# Mutating a minibinder against zebrafish SOCS1b

The target is suppressor of cytokine signaling 1b (SOCS1b), isoform X1, from the zebrafish genus Danio. The site lies near its C-terminus, where two helical stretches flank a loop.

Target sequence: MSGLQFRMVHHNDNGHTNAPPKSAEPPKPCSVPPTHFHPFRDQQECNLIKQAVVYLTHSGFYWGPLDVDEAHARLANLPLGTFLIRDSMQANVFFTLSYRAPEGPTSVRVLLKNESFSLAGSKHTFSCIFGLLGYYIASPKKSLSRPYRGDVPQTLQELARRAVVQSFGKDSIPHLPVSKKLKEFIWLYPFSI

Starting binder, 63 residues: MYEVARELGLDDPRTMRRLREVERMIGEGQPDRAFWFLVEILIGRSPEVIRRALEKFVEMARQ

Modelled complex:
Amino acid sequence: MSGLQFRMVHHNDNGHTNAPPKSAEPPKPCSVPPTHFHPFRDQQECNLIKQAVVYLTHSGFYWGPLDVDEAHARLANLPLGTFLIRDSMQANVFFTLSYRAPEGPTSVRVLLKNESFSLAGSKHTFSCIFGLLGYYIASPKKSLSRPYRGDVPQTLQELARRAVVQSFGKDSIPHLPVSKKLKEFIWLYPFSI
Amino acid sequence: MYEVARELGLDDPRTMRRLREVERMIGEGQPDRAFWFLVEILIGRSPEVIRRALEKFVEMARQ
């Protein structure tokens, strides 16, 4: 299921509204924002969140408006460090990271400030949420380990593009000796996670 | 591809036949088709095997 899960627009009571306050912003800042997101402060914030949602849609571990009780129920019996991303219901926060800590499932807010992502309570900042996740997966504390994708099997195509990025890094994608169409497919989700 | 296949434990007769098909598709100017066929062979292999095989694919497809 590629990006269409965020076409909540067909059930979205916002209709064709511009999500931010009337700060004249054509084009529309986001094509399919979840209706529970607070209004964006400016076009840059909208662009960052729109891009993050598009990538998260392809990740398989973005669970949208899943509430905390349901997120924790899904994580309760999974290996340490298993994680998912879900929407936050708090006014100034777009995403929540839920993961299996040694004490059980826990959730932490993903803050966006000054065009940088961080976990609440941390001084580490990142230009994108996937860099944030990669940092905590690689950290010596091993707080995160693997994403939770539920019971849905990943397609060959999804597995392949992550393998390419894992093997060569995303900066190698333009130079791969394959068609432009295949490179574009890999660019839809240029991450190894 | 054959030396790499032996190093990676991909040298059983069935897998070698499939790897020869990857090479044939590359030589015929069909790198996308070869890529997807190679990925099918690599399902379930270790990350190091996958990386080494993809590196060889890139080397061959660039000629």

The binder faces the site mainly with its third and fourth helices. Each trial mutates the template, meaning the best design so far, and is compared with it. All structures and effects on binding here are computed predictions, not measurements.

## Trial 1: Val4→Tyr

Val4→Tyr underperforms badly in silico and is dropped. This position in the binder's first helix has no steady contact with the target as either residue, so contacts do not explain the loss. The large ring may disturb the binder's own fold.

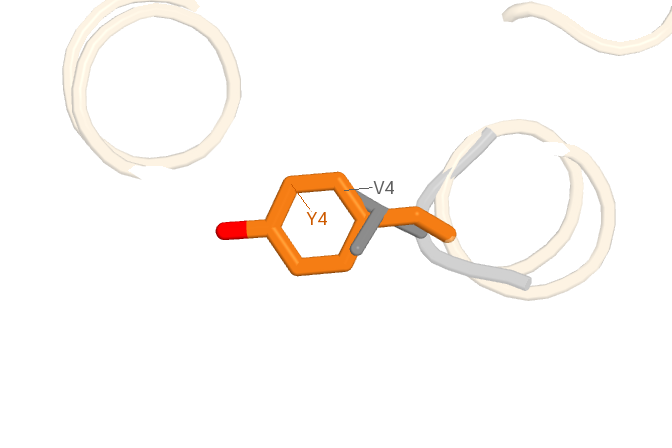
Val4→Tyr, with no target residue near enough to draw; close-ups show old side chains in gray, new ones in orange and target residues in blue. Each close-up shows one of several predicted models, with close polar atoms joined by dashes; a bond that most other predictions lack is treated as absent in the text.

## Trial 2: Glu40→Leu and Glu55→Ile

This pair is computed to be unfavorable, so the template stays. Binder position 40, in helix 3, still touches target Leu156, and position 55, in helix 4, still meets target Phe168. Hydrophobic side chains look like natural partners for both, yet they find no new ones, and binder Pro31 loses target Val178. Neither mutation can be blamed individually.

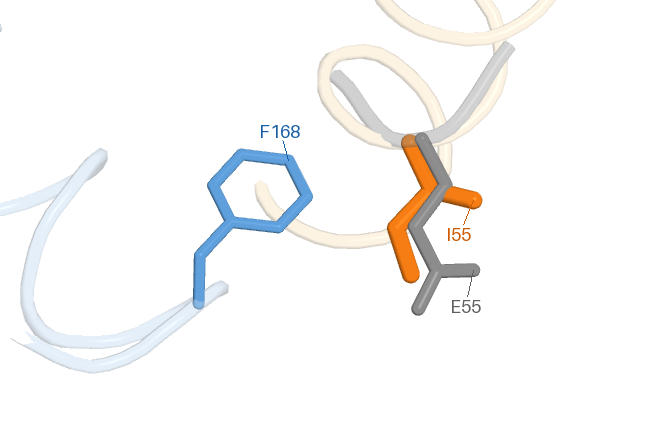
Glu55→Ile beside target Phe168.

## Trial 3: Val58→Ile

Val58→Ile is computed to be strongly unfavorable and is discarded. The valine, in binder helix 4, rests against target Phe168 and Pro177. With isoleucine, the binder has no reliably predicted placement. The space may be too tight for even one more carbon.

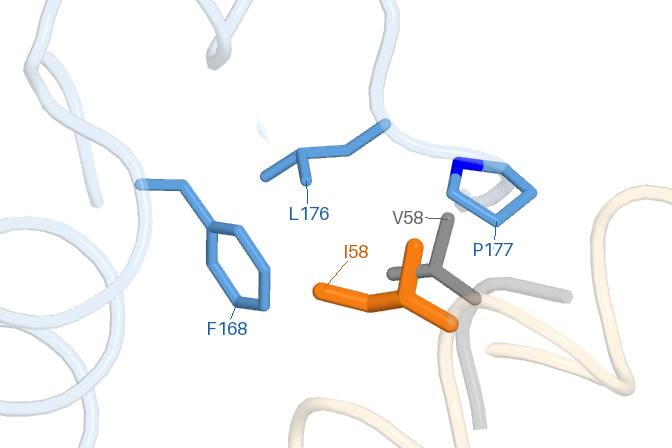
Val58→Ile among target Phe168, Leu176 and Pro177.

## Trial 4: Glu23→Asp and Gln30→Glu

Together these mutations outperform the template in silico, and both are carried forward. Neither binder position, 23 in helix 2 or 30 in the following loop, touches the target steadily before or after. The added negative charge or a subtle change in the fold could matter, but contacts offer no explanation and the credit cannot be divided.

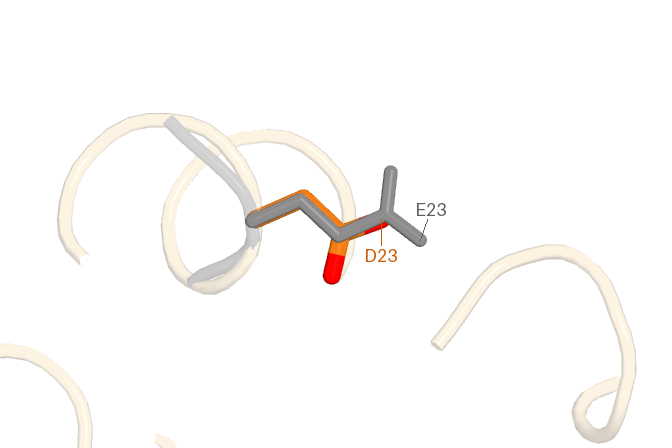
Glu23→Asp, with the old binder laid onto the new pose and no target residue close enough to draw.

## Trial 5: Val58→Ser

Serine at position 58 underperforms by a wide margin in silico and is not kept. Where valine lay against target Phe168 and Pro177, the small polar replacement leaves the complex without a dependable pose. Alongside the isoleucine result, this suggests that the spot needs both nonpolar character and a close match in size.

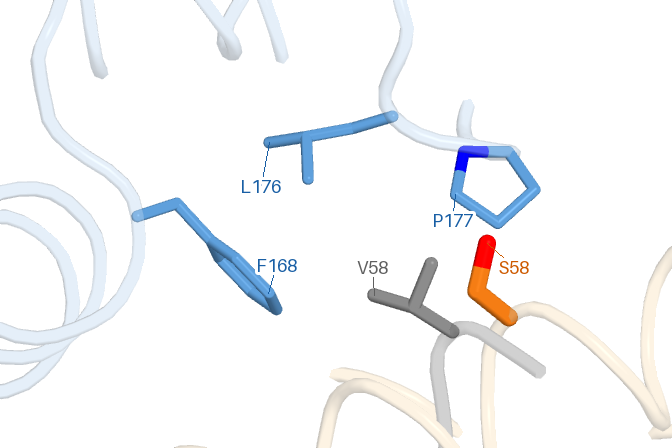
Val58→Ser with target Phe168, Leu176 and Pro177.

## Trial 6: Leu54→Glu

The computed effect of Leu54→Glu is highly unfavorable, and leucine stays. From binder helix 4, it covers target Ala163 and Phe168, whereas the glutamate variant cannot be placed with confidence. Burying a carboxylate against these nonpolar groups would probably cost it its water without supplying a polar partner.

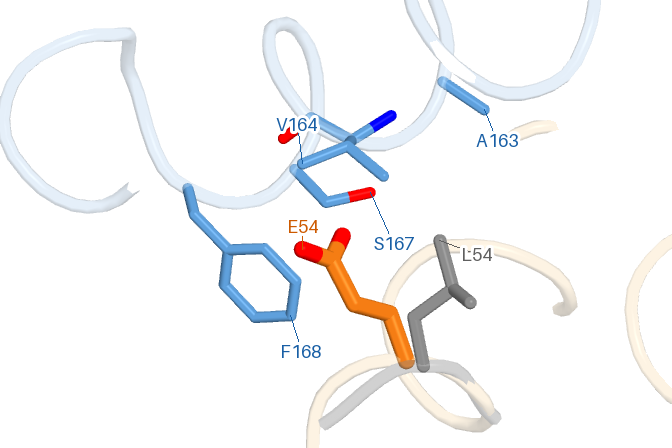
Leu54→Glu, laid onto the earlier design's pose, with target Ala163, Val164, Ser167 and Phe168.

## Trial 7: Arg62→Met

In silico, Arg62→Met underperforms severely and is set aside. Near the end of binder helix 4, the arginine donates a hydrogen bond to the backbone of target His175 and leans on Pro177. Methionine cannot donate that bond and carries no charge, either of which may explain why the variant's pose is uncertain.

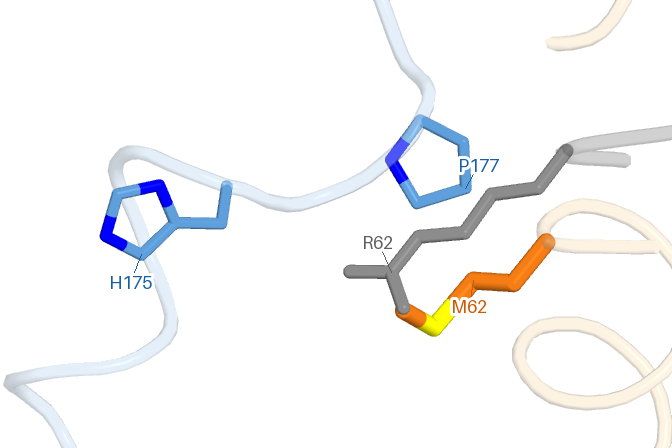
Arg62→Met near target His175 and Pro177.

## Trial 8: Glu40→Gln and Arg51→Gln

The two glutamines are computed to be very unfavorable, leaving the template unchanged. Binder position 40 still meets target Leu156, and position 51, in helix 4, still meets target Ser167. Contacts therefore do not account for the drop. Each mutation removes a charge, but this trial cannot separate their effects.

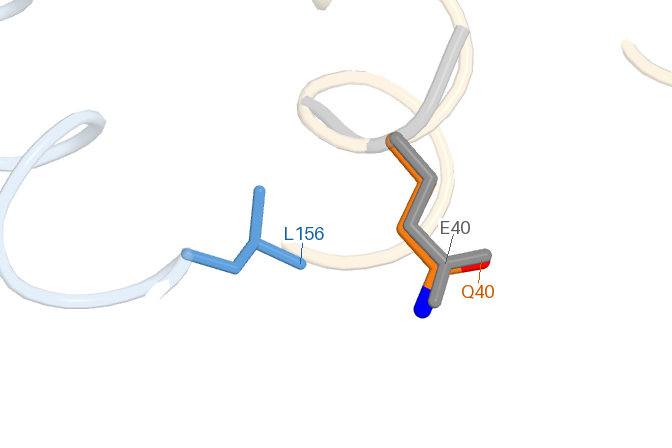
Glu40→Gln next to target Leu156.

## Trial 9: Ile43→Tyr and Arg51→Ile

This combination underperforms heavily in silico and is rejected. Tyrosine, in the binder loop after helix 3, keeps isoleucine's contact with target Leu156, and Ile51 stays against target Ser167. However, binder Phe35 and Trp36 both lose target Ala160, and Trp36 also loses Leu156. The bulky ring may nudge helix 3 out of place, though the loss of arginine could equally be responsible.

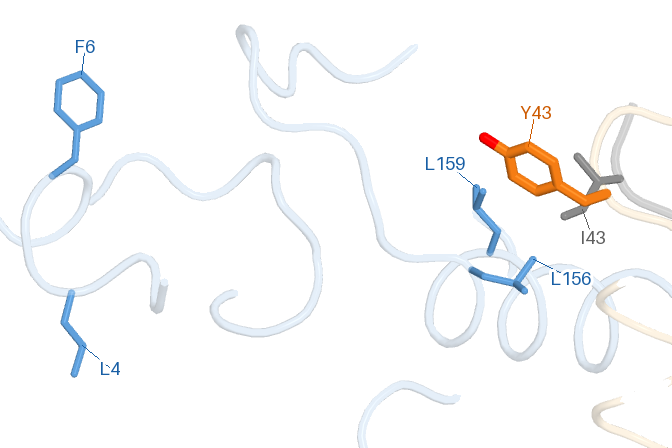
Ile43→Tyr with target Leu4, Phe6, Leu156 and Leu159.

## Trial 10: Pro31→Ala and Trp36→Ser

Mutating these helix 3 residues is computed to be sharply unfavorable, so both originals remain. Binder Trp36 spreads across target Leu156, Gln157, Ala160, Leu182 and Phe185, while serine only grazes Leu156 and Gln157. Pro31's contact with target Val178 also fades with alanine, although binder Phe35 picks up that residue. Losing the broad indole ring is the likelier cause, but it is not tested alone.

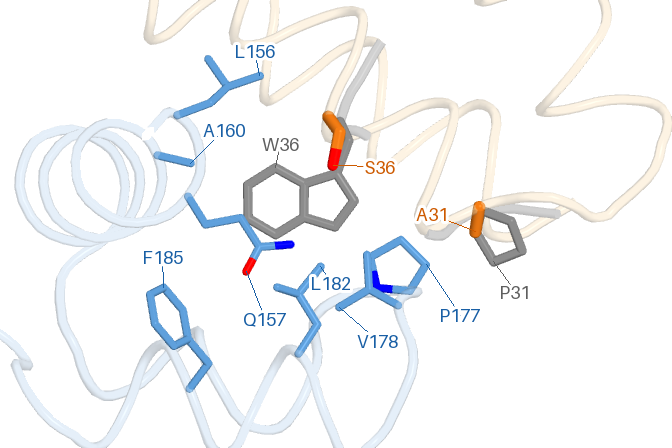
Trp36→Ser and Pro31→Ala with target Leu156, Gln157, Ala160, Pro177, Val178, Leu182 and Phe185.

## Trial 11: Val39→Met

Val39→Met is computed to be favorable and joins the template. In binder helix 3, valine touches target Leu156 and Ala160; methionine keeps Ala160 and trades Leu156 for Val164. Its longer, flexible side chain plausibly fits farther along this nonpolar face of the target helix.

Other binder residues adjust. Phe35 exchanges target Ala160 for Val178, Ile43 moves from Leu156 to Leu159, Trp36 releases Leu156, and Ile50 gains Ser167. The benefit may come from this wider resettling.

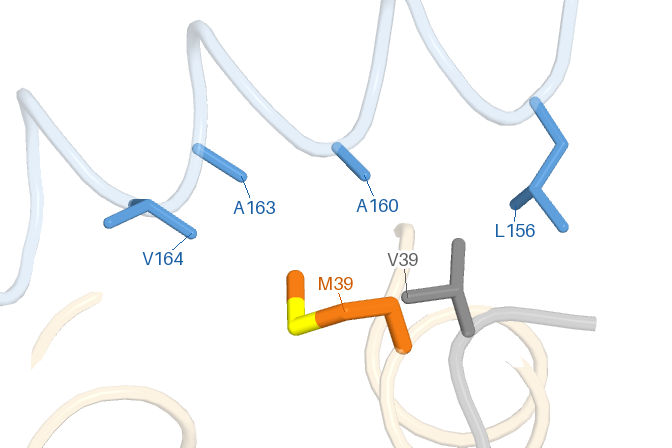
Val39→Met with target Leu156, Ala160, Ala163 and Val164.

## Trial 12: Arg51→Met

On its own, Arg51→Met underperforms greatly in silico, and arginine is retained. Methionine still touches target Ser167, but much of the recent resettling reverses: binder Met39 loses target Val164, Ile50 loses Ser167, and Phe35 returns from Val178 to Ala160. Arginine's charge or polar tip may help hold the arrangement, which would also fit both earlier pairs that replaced it.

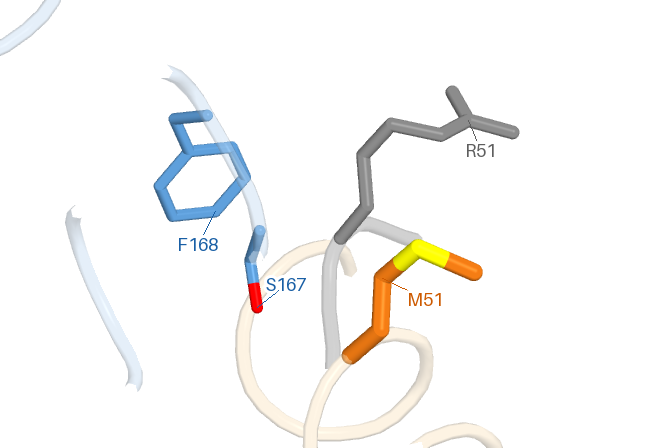
Arg51→Met beside target Ser167 and Phe168.

## Trial 13: Ile50→Ala

Ile50→Ala is computed to be about neutral and is not adopted. Shortening this side chain in binder helix 4 leaves only a faint contact with target Ser167. Binder Met39 and Leu54 lose target Val164, while Trp36 and Ile43 regain Leu156, and Phe35 swaps Val178 for Ala160. These shifts may offset one another, and isoleucine against a small polar serine may contribute little anyway.

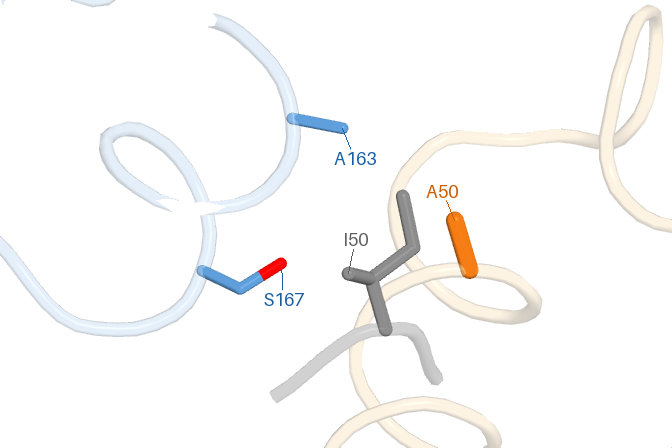
Ile50→Ala near target Ala163 and Ser167.

## Trial 14: Pro31→Leu and Glu40→Tyr

This pair performs on a par with the template in silico, so neither mutation is kept. Binder Leu31 settles against target Pro177, which proline now only brushes, and Tyr40 preserves the contact with target Leu156. Binder Phe35 gains target Leu176, but Leu54 loses Val164 and Val58 loses Phe168. Both positions seem to have room for larger residues, at least in combination.

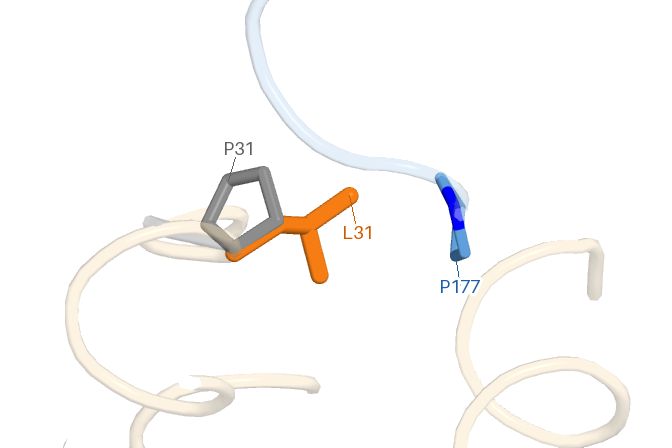
Pro31→Leu against target Pro177.

## Trial 15: Ile43→Pro and Arg51→Ala

These mutations prove strongly unfavorable in the computation and are dropped. Binder Ile43 lies against target Leu159 and Ala160, whereas proline merely skims Leu156, and Ala51 hardly reaches target Ser167. Among other shifts, binder Met39 loses target Val164 and Glu40 loses Leu156. Proline may distort the loop, but replacing Arg51 has already been costly by itself.

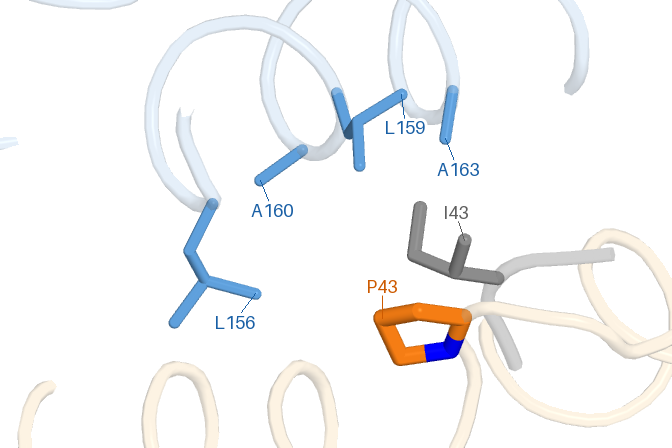
Ile43→Pro with target Leu156, Leu159, Ala160 and Ala163.

## The final design

The best design carries Glu23→Asp, Gln30→Glu and Val39→Met. It far outperforms the starting binder in silico, and its interface is predicted with confidence.

Final sequence: MYEVARELGLDDPRTMRRLREVDRMIGEGEPDRAFWFLMEILIGRSPEVIRRALEKFVEMARQ

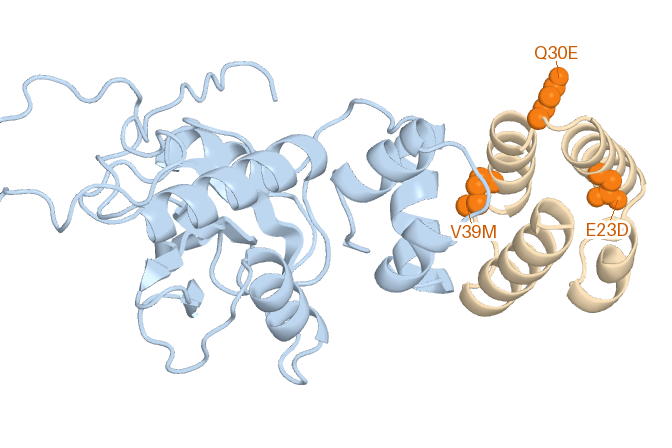
The final complex, with the target in pale blue, the binder in pale orange and side chains that differ from the start as orange spheres.

## What this target wants from a binder

The predictions favor a largely nonpolar interface. On binder helix 3, that means aromatic Phe35 against target Val164, Val178 and Leu182, broad Trp36 across Gln157, Ala160, Leu182 and Phe185, and flexible methionine at 39 reaching Val164. Aliphatic Ile43 follows in the loop. On helix 4, they favor hydrophobic Leu54 against target Val164 and Phe168, and compact Val58 between Phe168 and Pro177. Binder Phe57 and Ala61 also meet the target loop, though neither is tested.

Polar residues appear to matter too. Binder Asp32, also untested, hydrogen-bonds to target Ser179. The predictions favor arginine at binder positions 51 and 62, although Arg62 has no steady contact in the final model, and the acidic pair Asp23 and Glu30 away from the site. Binder positions 31, 40 and 50 look more tolerant.

The changes they disfavor are a charge at 54, a larger or polar residue at 58, tyrosine at 4, replacing either of those arginines and, probably, shrinking Trp36.